Scientist: The target is a DUF2188 domain-containing protein from Burkholderiales, possibly just one domain of it: MTERTQWHESTIPMDGQQILIRTRHLPNGWDWQVRMGEEDLDNPAGLADTQERAISAALHEAAGRAI

The starting design is an antibody Fv: VH: QVQLQQSGPDVVRPGVSVKISCKGSGYNMNKQQTHWVKQSHAKSLEWIGVIYFRKERTKYNQKFKGKAAITVDKSSSTAYLELARLTSEDSAIYYCASYSFSDNGEYWGQGTSVTVSS VL: DIVLTQSPATLSVTPGDSVSLSCRASQTLTMLLHWYQQKSHESPRLLIKYMMLRESGIPSRFSGSGSGTDFTLSINSVETEDFGMYFCQQVAQNPYTFGAGTKLELK

Predicted structure:
Amino acid sequence: MTERTQWHESTIPMDGQQILIRTRHLPNGWDWQVRMGEEDLDNPAGLADTQERAISAALHEAAGRAI
Amino acid sequence: QVQLQQSGPDVVRPGVSVKISCKGSGYNMNKQQTHWVKQSHAKSLEWIGVIYFRKERTKYNQKFKGKAAITVDKSSSTAYLELARLTSEDSAIYYCASYSFSDNGEYWGQGTSVTVSS
Amino acid sequence: DIVLTQSPATLSVTPGDSVSLSCRASQTLTMLLHWYQQKSHESPRLLIKYMMLRESGIPSRFSGSGSGTDFTLSINSVETEDFGMYFCQQVAQNPYTFGAGTKLELK
């Protein structure tokens, strides 16, 4: 039996681009992904302890990718 | 405990360059982004730019391109702000501020005063 | 550049008062706004990030809210240690501009 992990998605405009943020609850914390255009960005932080902190981490990663 | 220690104040003549250091301790350098902020007076804060230590990527406020250069030395956990061809308009307090992905926290240096004396 | 207009410029209060500080943006920011405190001769201190997320170690009497272009920092029951300057910063569009600040002072 395979249990699907549900992603929560939102899109936020930043620096003239649409930033896709995905978060999901895992046993050990909140995972996050961020995509800017067609590029998936790294998740250097690992898991966050809340969904809000996962979103914050994704936004910080996106803010650094303007080049 | 995360700490950012900036280099001491500079009093310099117009036309020279200065390089301000911001040394971090208590965190993982590959999980840092460091911002630089200029404060000309109590009501004037200006974002200069950011550097990401892991990939050494930079982003600048267009106003400061050609004036400011942000670099990092990962081996010493130190970020640098170099200001070129100084004029009296560059007199200010310069802050570094780091976001750490390790604890999702923001930390500030104590500030570095630069005074350009004619 | 996105302009942030903070009001009032000065807010005189007695400890125990509850207050609201306004930041209005020239363009829609979504949640991409931070609040800082700066006391005399100190570095800025992050209070609230991304409109409503309190930074670790910030007392629960500080809260942020807003939508679109209107953002508010609320301080429930001001304490004497809260006097100083308060700045908003937008992080929606480079350059990441600050407002001119609100001075919170003893009445």

How does it sit?

Colleague: Nothing here has been made or tested; structures and binding effects alike are predictions. Numbering runs sequentially along each chain. H: and L: mark the binder's heavy and light chains, and unprefixed residues are the target's.

The Fv covers a helix and a neighbouring strand. On the helix, L:Tyr50 lies against Ser56, Leu59 and His60, with H:Phe101 nearby. L:Leu32 bridges Leu59 and the strand's Ile12 and Met14, while light CDR3 and H:Lys59 engage the loop residue Asp15. This design is our first reference.

Scientist: Is predicted binding up, down or flat after H:p.Gln33Tyr/L:p.Gln93Met?

Colleague: Flat, so the reference stays. In heavy CDR1, H:Tyr33 trades glutamine's hydrogen bond to the His60 backbone for packing on Gly64. L:Met93, like its predecessor, only grazes Asp15. Elsewhere one contact appears and others vanish, so gains and losses may cancel.

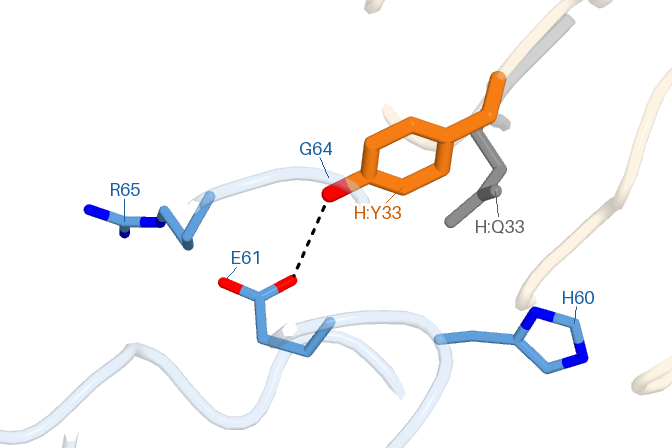
H:p.Gln33Tyr near His60 and Gly64, with the old side chain gray, the new one orange and target residues blue. Dashes in these pictures mark polar contacts in a single prediction; the text goes by what most predictions agree on, which may be fewer bonds.

Scientist: With L:p.Tyr50Lys/L:p.Tyr96Phe, does the modelled binder become less sticky?

Colleague: Yes, far less, and it has no reliable pose. L:Tyr50, in light CDR2, covered the helix and hydrogen-bonded to His60, while L:Tyr96 hydrogen-bonded to Asp15. Lysine lacks the broad ring and phenylalanine lacks the hydroxyl, so either could be responsible.

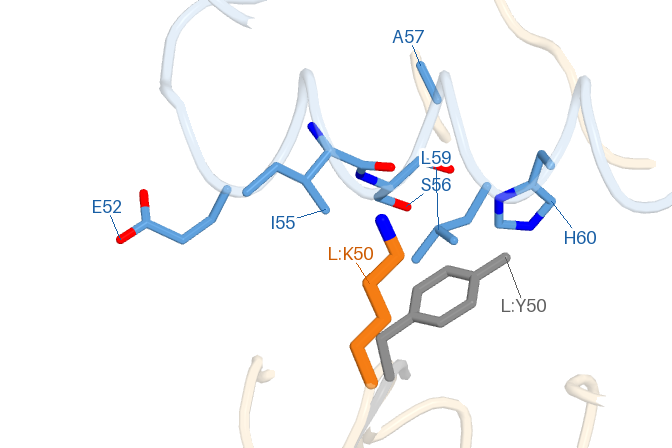
L:p.Tyr50Lys overlaid on the reference pose, near Ser56, Leu59 and His60.

Scientist: Would ordering H:p.Phe101Gln/L:p.Leu32Phe give me a better binder, by prediction?

Colleague: No, a much worse one, again without a trustworthy pose. H:Phe101, in heavy CDR3, lay against Pro44, Ala45, Ala57, His60 and Glu61. Glutamine may give up that packing, or phenylalanine may be too bulky where L:Leu32 fitted between strand and helix.

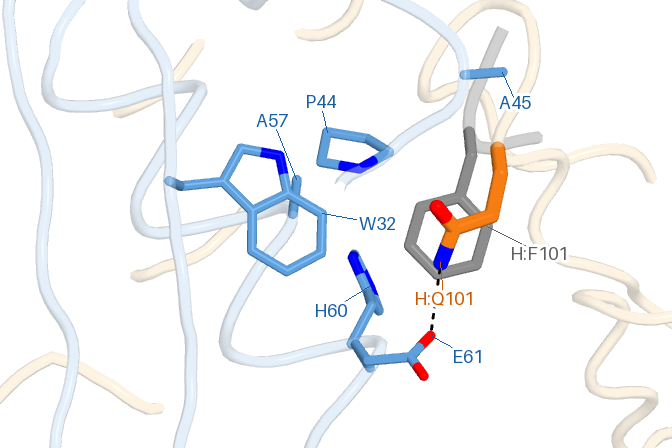
H:p.Phe101Gln near Pro44, Ala45, Ala57, His60 and Glu61.

Scientist: Up, down or flat for computed binding after L:p.Thr30Tyr/L:p.Met31Gln?

Colleague: Up, and this becomes the reference. In light CDR1, L:Tyr30 covers Ile12 as well as the Pro13 that threonine touched. L:Gln31 leaves methionine's contact with Ile12 for the helix, packing on Ile55 and hydrogen-bonding to Ser56 and the Glu52 backbone. A ring on the nonpolar strand and an amide beside polar partners both look suitable.

The pose also shifts: H:Tyr99 gains a hydrogen bond to His60, while H:Lys31 and H:Gln33 lose theirs to the target backbone.

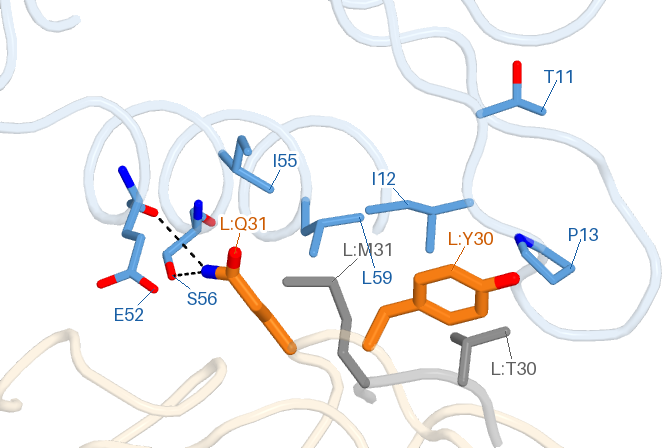
L:p.Thr30Tyr/L:p.Met31Gln near Ile12, Pro13, Glu52, Ile55 and Ser56.

Scientist: Is H:p.Arg57Glu/L:p.Asn94Phe predicted to make it less sticky?

Colleague: No, stickier, so both mutations carry forward. L:Phe94 rests against Asp15, replacing a backbone hydrogen bond. H:Glu57 loses arginine's contact with Ile67, and the salt bridge from H:Lys59 to Asp15 goes too. The contacts don't readily explain the gain, though removing positive charge from a loop that started near Arg65 might help.

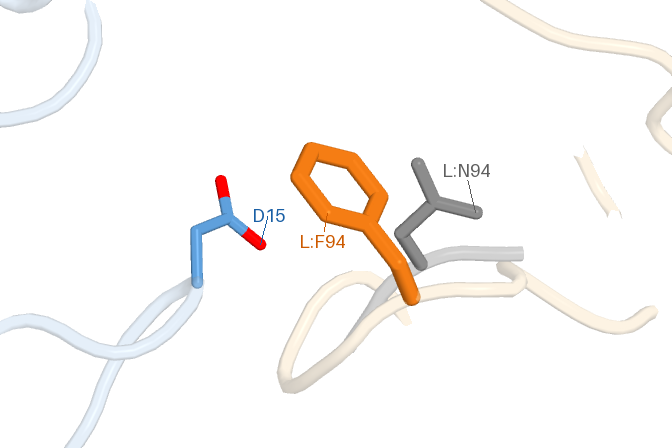
L:p.Asn94Phe beside Asp15.

Scientist: Should I expect a better binder from ordering L:p.Lys49Arg/L:p.Leu53Ala?

Colleague: No, the prediction is a worse one. The framework residue L:Arg49 keeps lysine's contact with His60 and adds a hydrogen bond. But L:Leu53 covered Ser56 and His60, whereas alanine just brushes Ser56, and L:Met52 stops packing on Arg53. Lost coverage of the helix may outweigh the new bond.

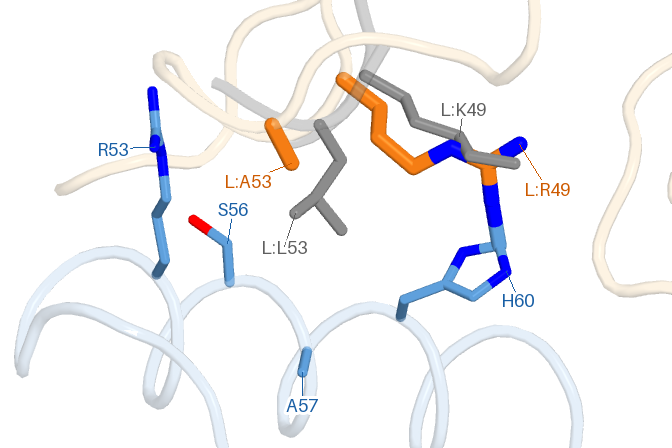
L:p.Lys49Arg/L:p.Leu53Ala near Arg53, Ser56 and His60.

Scientist: Which way does predicted binding go after L:p.Leu53Glu/L:p.Tyr96Lys?

Colleague: Down. L:Lys96 replaces tyrosine's hydrogen bond to Asp15 with a salt bridge, and L:Glu53 touches Arg53 and Ser56 instead of Ser56 and His60. Despite some new heavy-chain contacts, L:Gln31, L:Tyr50 and L:Met52 each lose a hydrogen bond to the helix. That disruption could cost more than the salt bridge supplies.

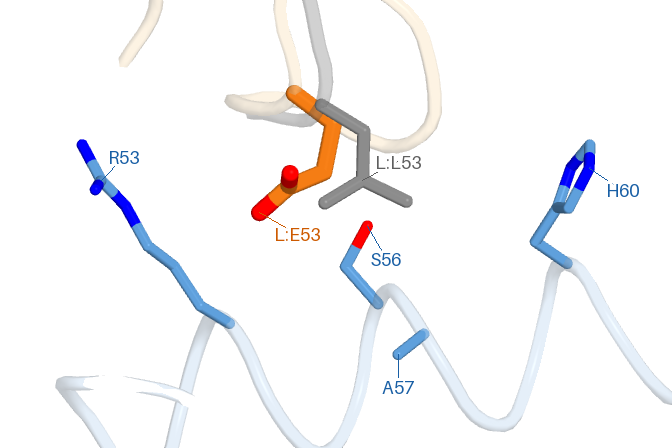
L:p.Leu53Glu near Arg53, Ser56 and His60.

Scientist: With L:p.Met52Leu/L:p.Tyr96Arg, does it become less sticky in the model?

Colleague: No, stickier, making this the new reference. L:Leu52 keeps methionine's packing on Glu52 and Arg53 and its backbone hydrogen bond, though L:Leu53 slips off His60. L:Arg96 forms a salt bridge with Asp15, and its guanidinium group suits a carboxylate. That is a plausible source of the gain, but lysine also bridged in a weaker variant, and leucine may contribute.

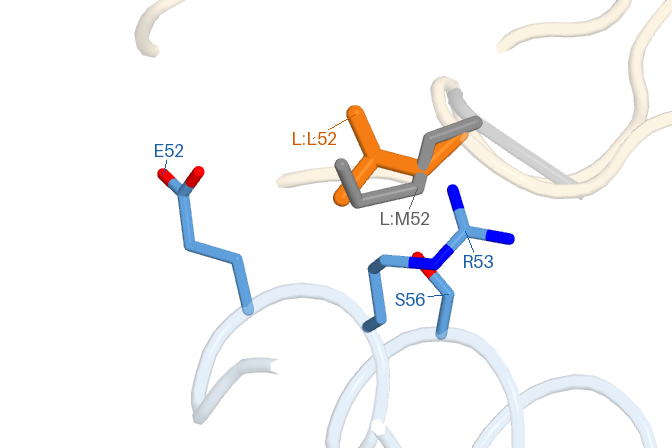
L:p.Met52Leu near Glu52, Arg53 and Ser56.

Scientist: Would ordering L:p.Ala92Met/L:p.Gln93Lys improve on that, going by the predictions?

Colleague: No, it comes out equivalent. L:Met92 adds contact with Pro13 and keeps the backbone-to-backbone hydrogen bond with Asp15, which needs no particular side chain. L:Lys93 hardly reaches Asp15, just like glutamine, so its charge seems to go unused.

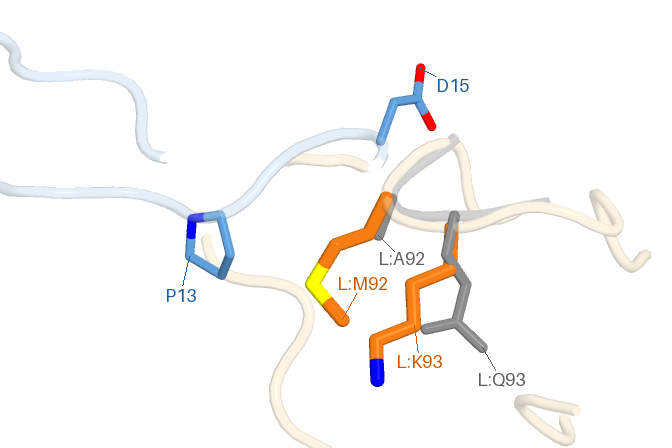
L:p.Ala92Met/L:p.Gln93Lys near Pro13 and Asp15.

Scientist: Is modelled binding up, down or flat after H:p.Asn28Ser/H:p.Phe101Lys?

Colleague: Flat. Neither residue at H:28 holds a lasting contact. H:Phe101 by now touches only Gly64; lysine keeps that and adds a salt bridge to Glu61. Exposed salt bridges often yield little, because water already satisfies both charges. In this pose, the ring appears dispensable.

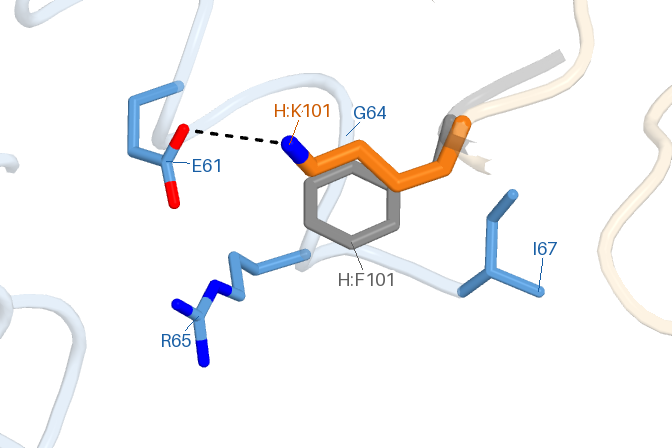
H:p.Phe101Lys near Glu61 and Gly64.

Scientist: Does H:p.Lys31Leu/L:p.Leu32Glu reduce the predicted stickiness?

Colleague: Yes, sharply, and no dependable pose remains. H:Lys31 had no stable contact, whereas L:Leu32 nestled against Met14 and Leu59. Putting a carboxylate against those nonpolar side chains is the likelier cause.

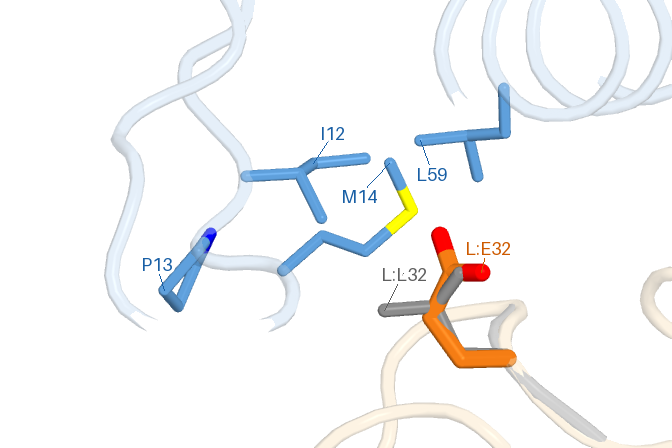
L:p.Leu32Glu overlaid on the reference pose, near Met14 and Leu59.

Scientist: If I order H:p.Gln33Gly/L:p.Gln31Leu, is the expected binder better?

Colleague: No, worse. L:Leu31 touches Ile55 and Ser56 but cannot make glutamine's hydrogen bonds to Ser56 and the Glu52 backbone, which probably matters. H:Gln33 was only skimming Ala63 and Ile67, and glycine still skims Ile67, though it could also loosen the loop.

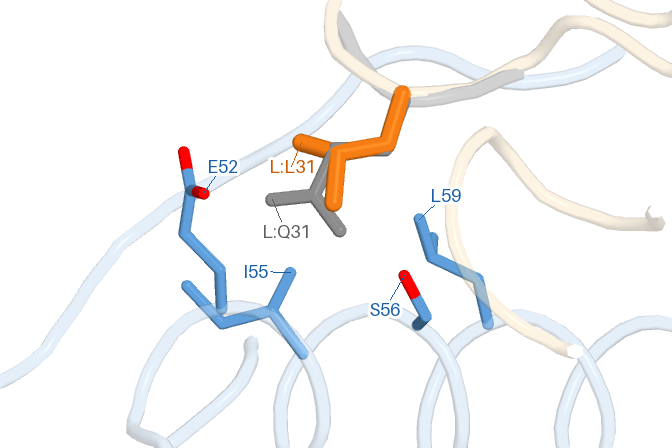
L:p.Gln31Leu near Glu52, Ile55 and Ser56.

Scientist: Up, down or flat in the prediction for H:p.Tyr52Phe/L:p.Arg96Leu?

Colleague: Far down. In heavy CDR2, H:Phe52 packs on Ile67 as tyrosine did. L:Leu96, however, loses the salt bridge and has no persistent target contact. Leaving Asp15 without its charged partner is the more likely explanation.

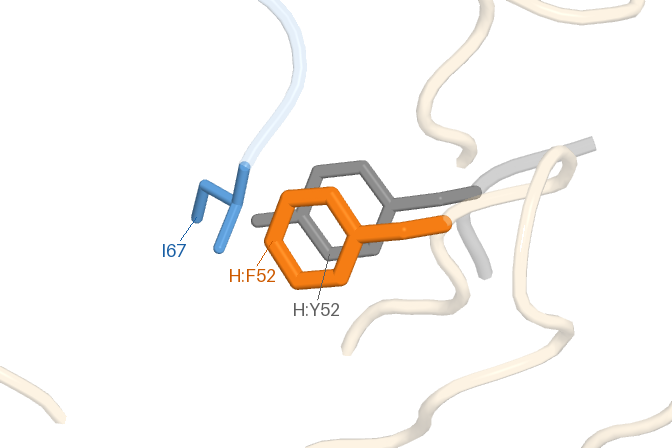
H:p.Tyr52Phe beside Ile67.

Scientist: With H:p.Tyr52Arg/L:p.Tyr30Leu, is the computed binder less sticky?

Colleague: Yes, less sticky. H:Arg52 still touches Ile67, but brings a charge to a nonpolar neighbour. L:Leu30 keeps Ile12 and loses Pro13, whose ring often stacks well with aromatic side chains. Either change could account for the drop.

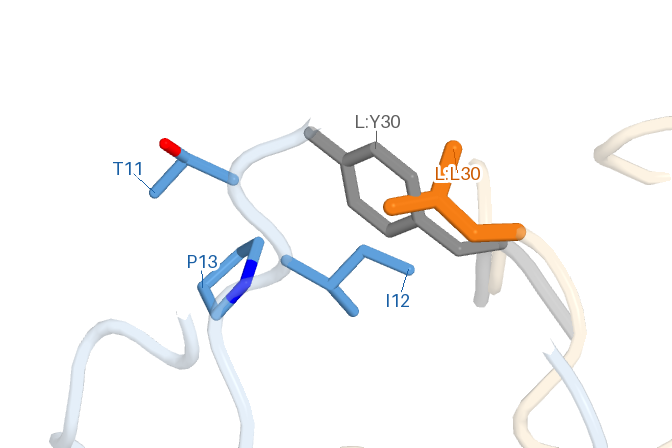
L:p.Tyr30Leu near Ile12 and Pro13.

Scientist: Would ordering H:p.Lys31Ile/H:p.Asn104Asp get me a better predicted binder?

Colleague: No, an equivalent one. H:31 stays without a lasting contact, and H:Asp104 only grazes His60, where asparagine packed against it. That contact seems minor. Tolerance of isoleucine at H:31 also supports blaming L:Glu32 for the earlier loss of the pose.

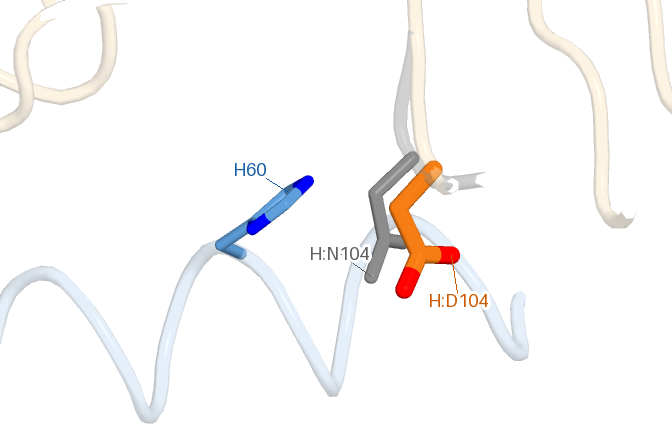
H:p.Asn104Asp beside His60.

Scientist: Does computed binding rise, fall or hold after L:p.Leu32Gly/L:p.Tyr50Asn?

Colleague: It falls steeply, with no credible pose. L:Leu32 covered Met14 and Leu59, and L:Tyr50 covered Ser56, Leu59 and His60. Glycine and asparagine are much smaller, so the pair probably strips away the nonpolar packing around Leu59.

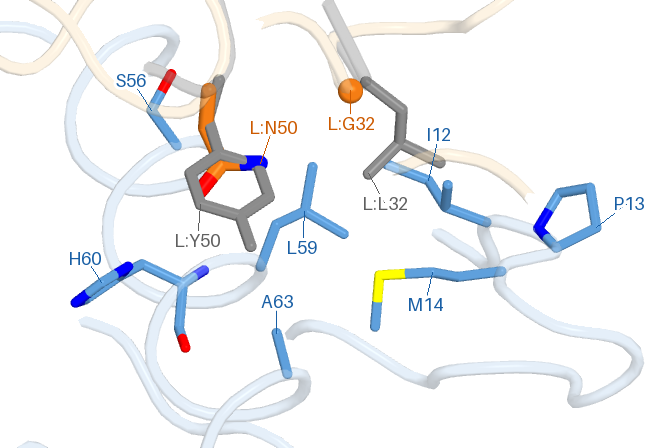
L:p.Leu32Gly/L:p.Tyr50Asn near Met14, Ser56, Leu59 and His60.

Scientist: Is the binder predicted to be less sticky with L:p.Gln31Leu/L:p.Leu52Ile?

Colleague: Yes, much less. L:Leu31 again keeps packing but forfeits glutamine's hydrogen bonds. L:Ile52 retains leucine's contacts with Glu52 and Arg53 and adds Ser56. The drop exceeds that of the other L:Leu31 variant, and the contacts don't show why; isoleucine's branching near the backbone may fit poorly.

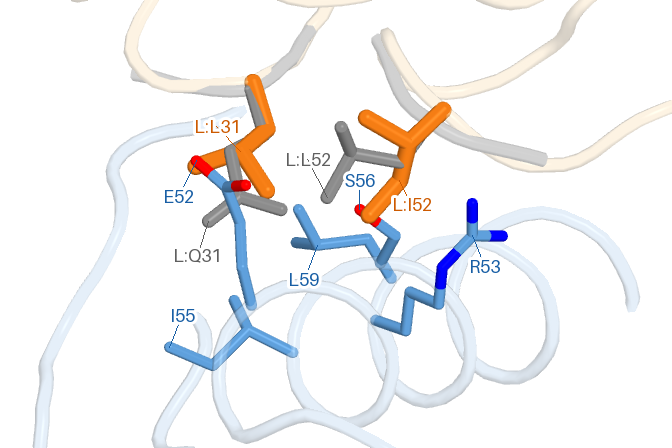
L:p.Gln31Leu/L:p.Leu52Ile near Glu52, Arg53, Ile55 and Ser56.

Scientist: Which design is best overall?

Colleague: The current reference, which carries H:p.Arg57Glu and L:p.Thr30Tyr/L:p.Met31Gln/L:p.Met52Leu/L:p.Asn94Phe/L:p.Tyr96Arg. It is predicted to bind far better than the start, with a confidently modelled interface. Its sequence is: VH: QVQLQQSGPDVVRPGVSVKISCKGSGYNMNKQQTHWVKQSHAKSLEWIGVIYFRKEETKYNQKFKGKAAITVDKSSSTAYLELARLTSEDSAIYYCASYSFSDNGEYWGQGTSVTVSS VL: DIVLTQSPATLSVTPGDSVSLSCRASQTLYQLLHWYQQKSHESPRLLIKYMLLRESGIPSRFSGSGSGTDFTLSINSVETEDFGMYFCQQVAQFPRTFGAGTKLELK

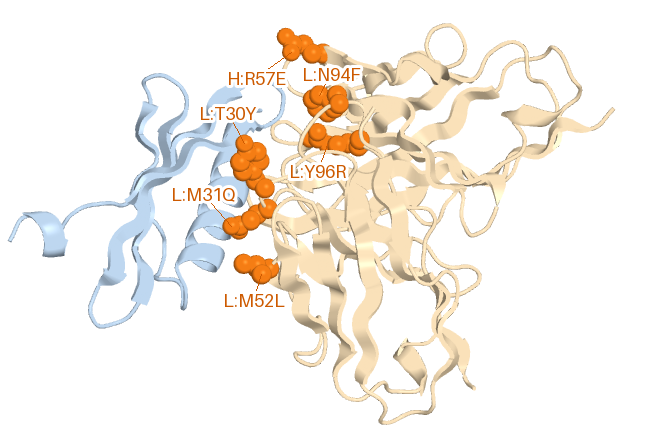
The final complex, with the target pale blue, the binder pale orange and side chains that differ from the start as orange spheres.

Scientist: What does this target want from a binder?

Colleague: The mutations came in pairs, so individual roles are inferred, but the predictions favor a grip led by the light chain. At its centre, L:Leu32 and L:Tyr50 give a medium-sized nonpolar side chain and an aromatic ring to the surface formed by Met14, Ser56, Leu59 and His60. Every variant that replaced either lost its pose.

Around that centre, they favor an aromatic at L:30 over Ile12 and Pro13, a hydrogen-bonding amide at L:31 for Glu52 and Ser56, and leucines at L:52 and L:53 along the helix. Asp15 is best served by arginine at L:96, alongside L:Phe94 and the backbone of L:92. The heavy chain adds H:Tyr99 at His60 and H:Tyr52 at Ile67, while H:28, H:31, H:101, H:104 and L:93 tolerate some change in the final pose without evident gain.

The predictions argue against charge or a large size change at L:32, losing the ring at L:50, and nonpolar replacements at L:31 or L:96, where the target offers polar groups that need partners.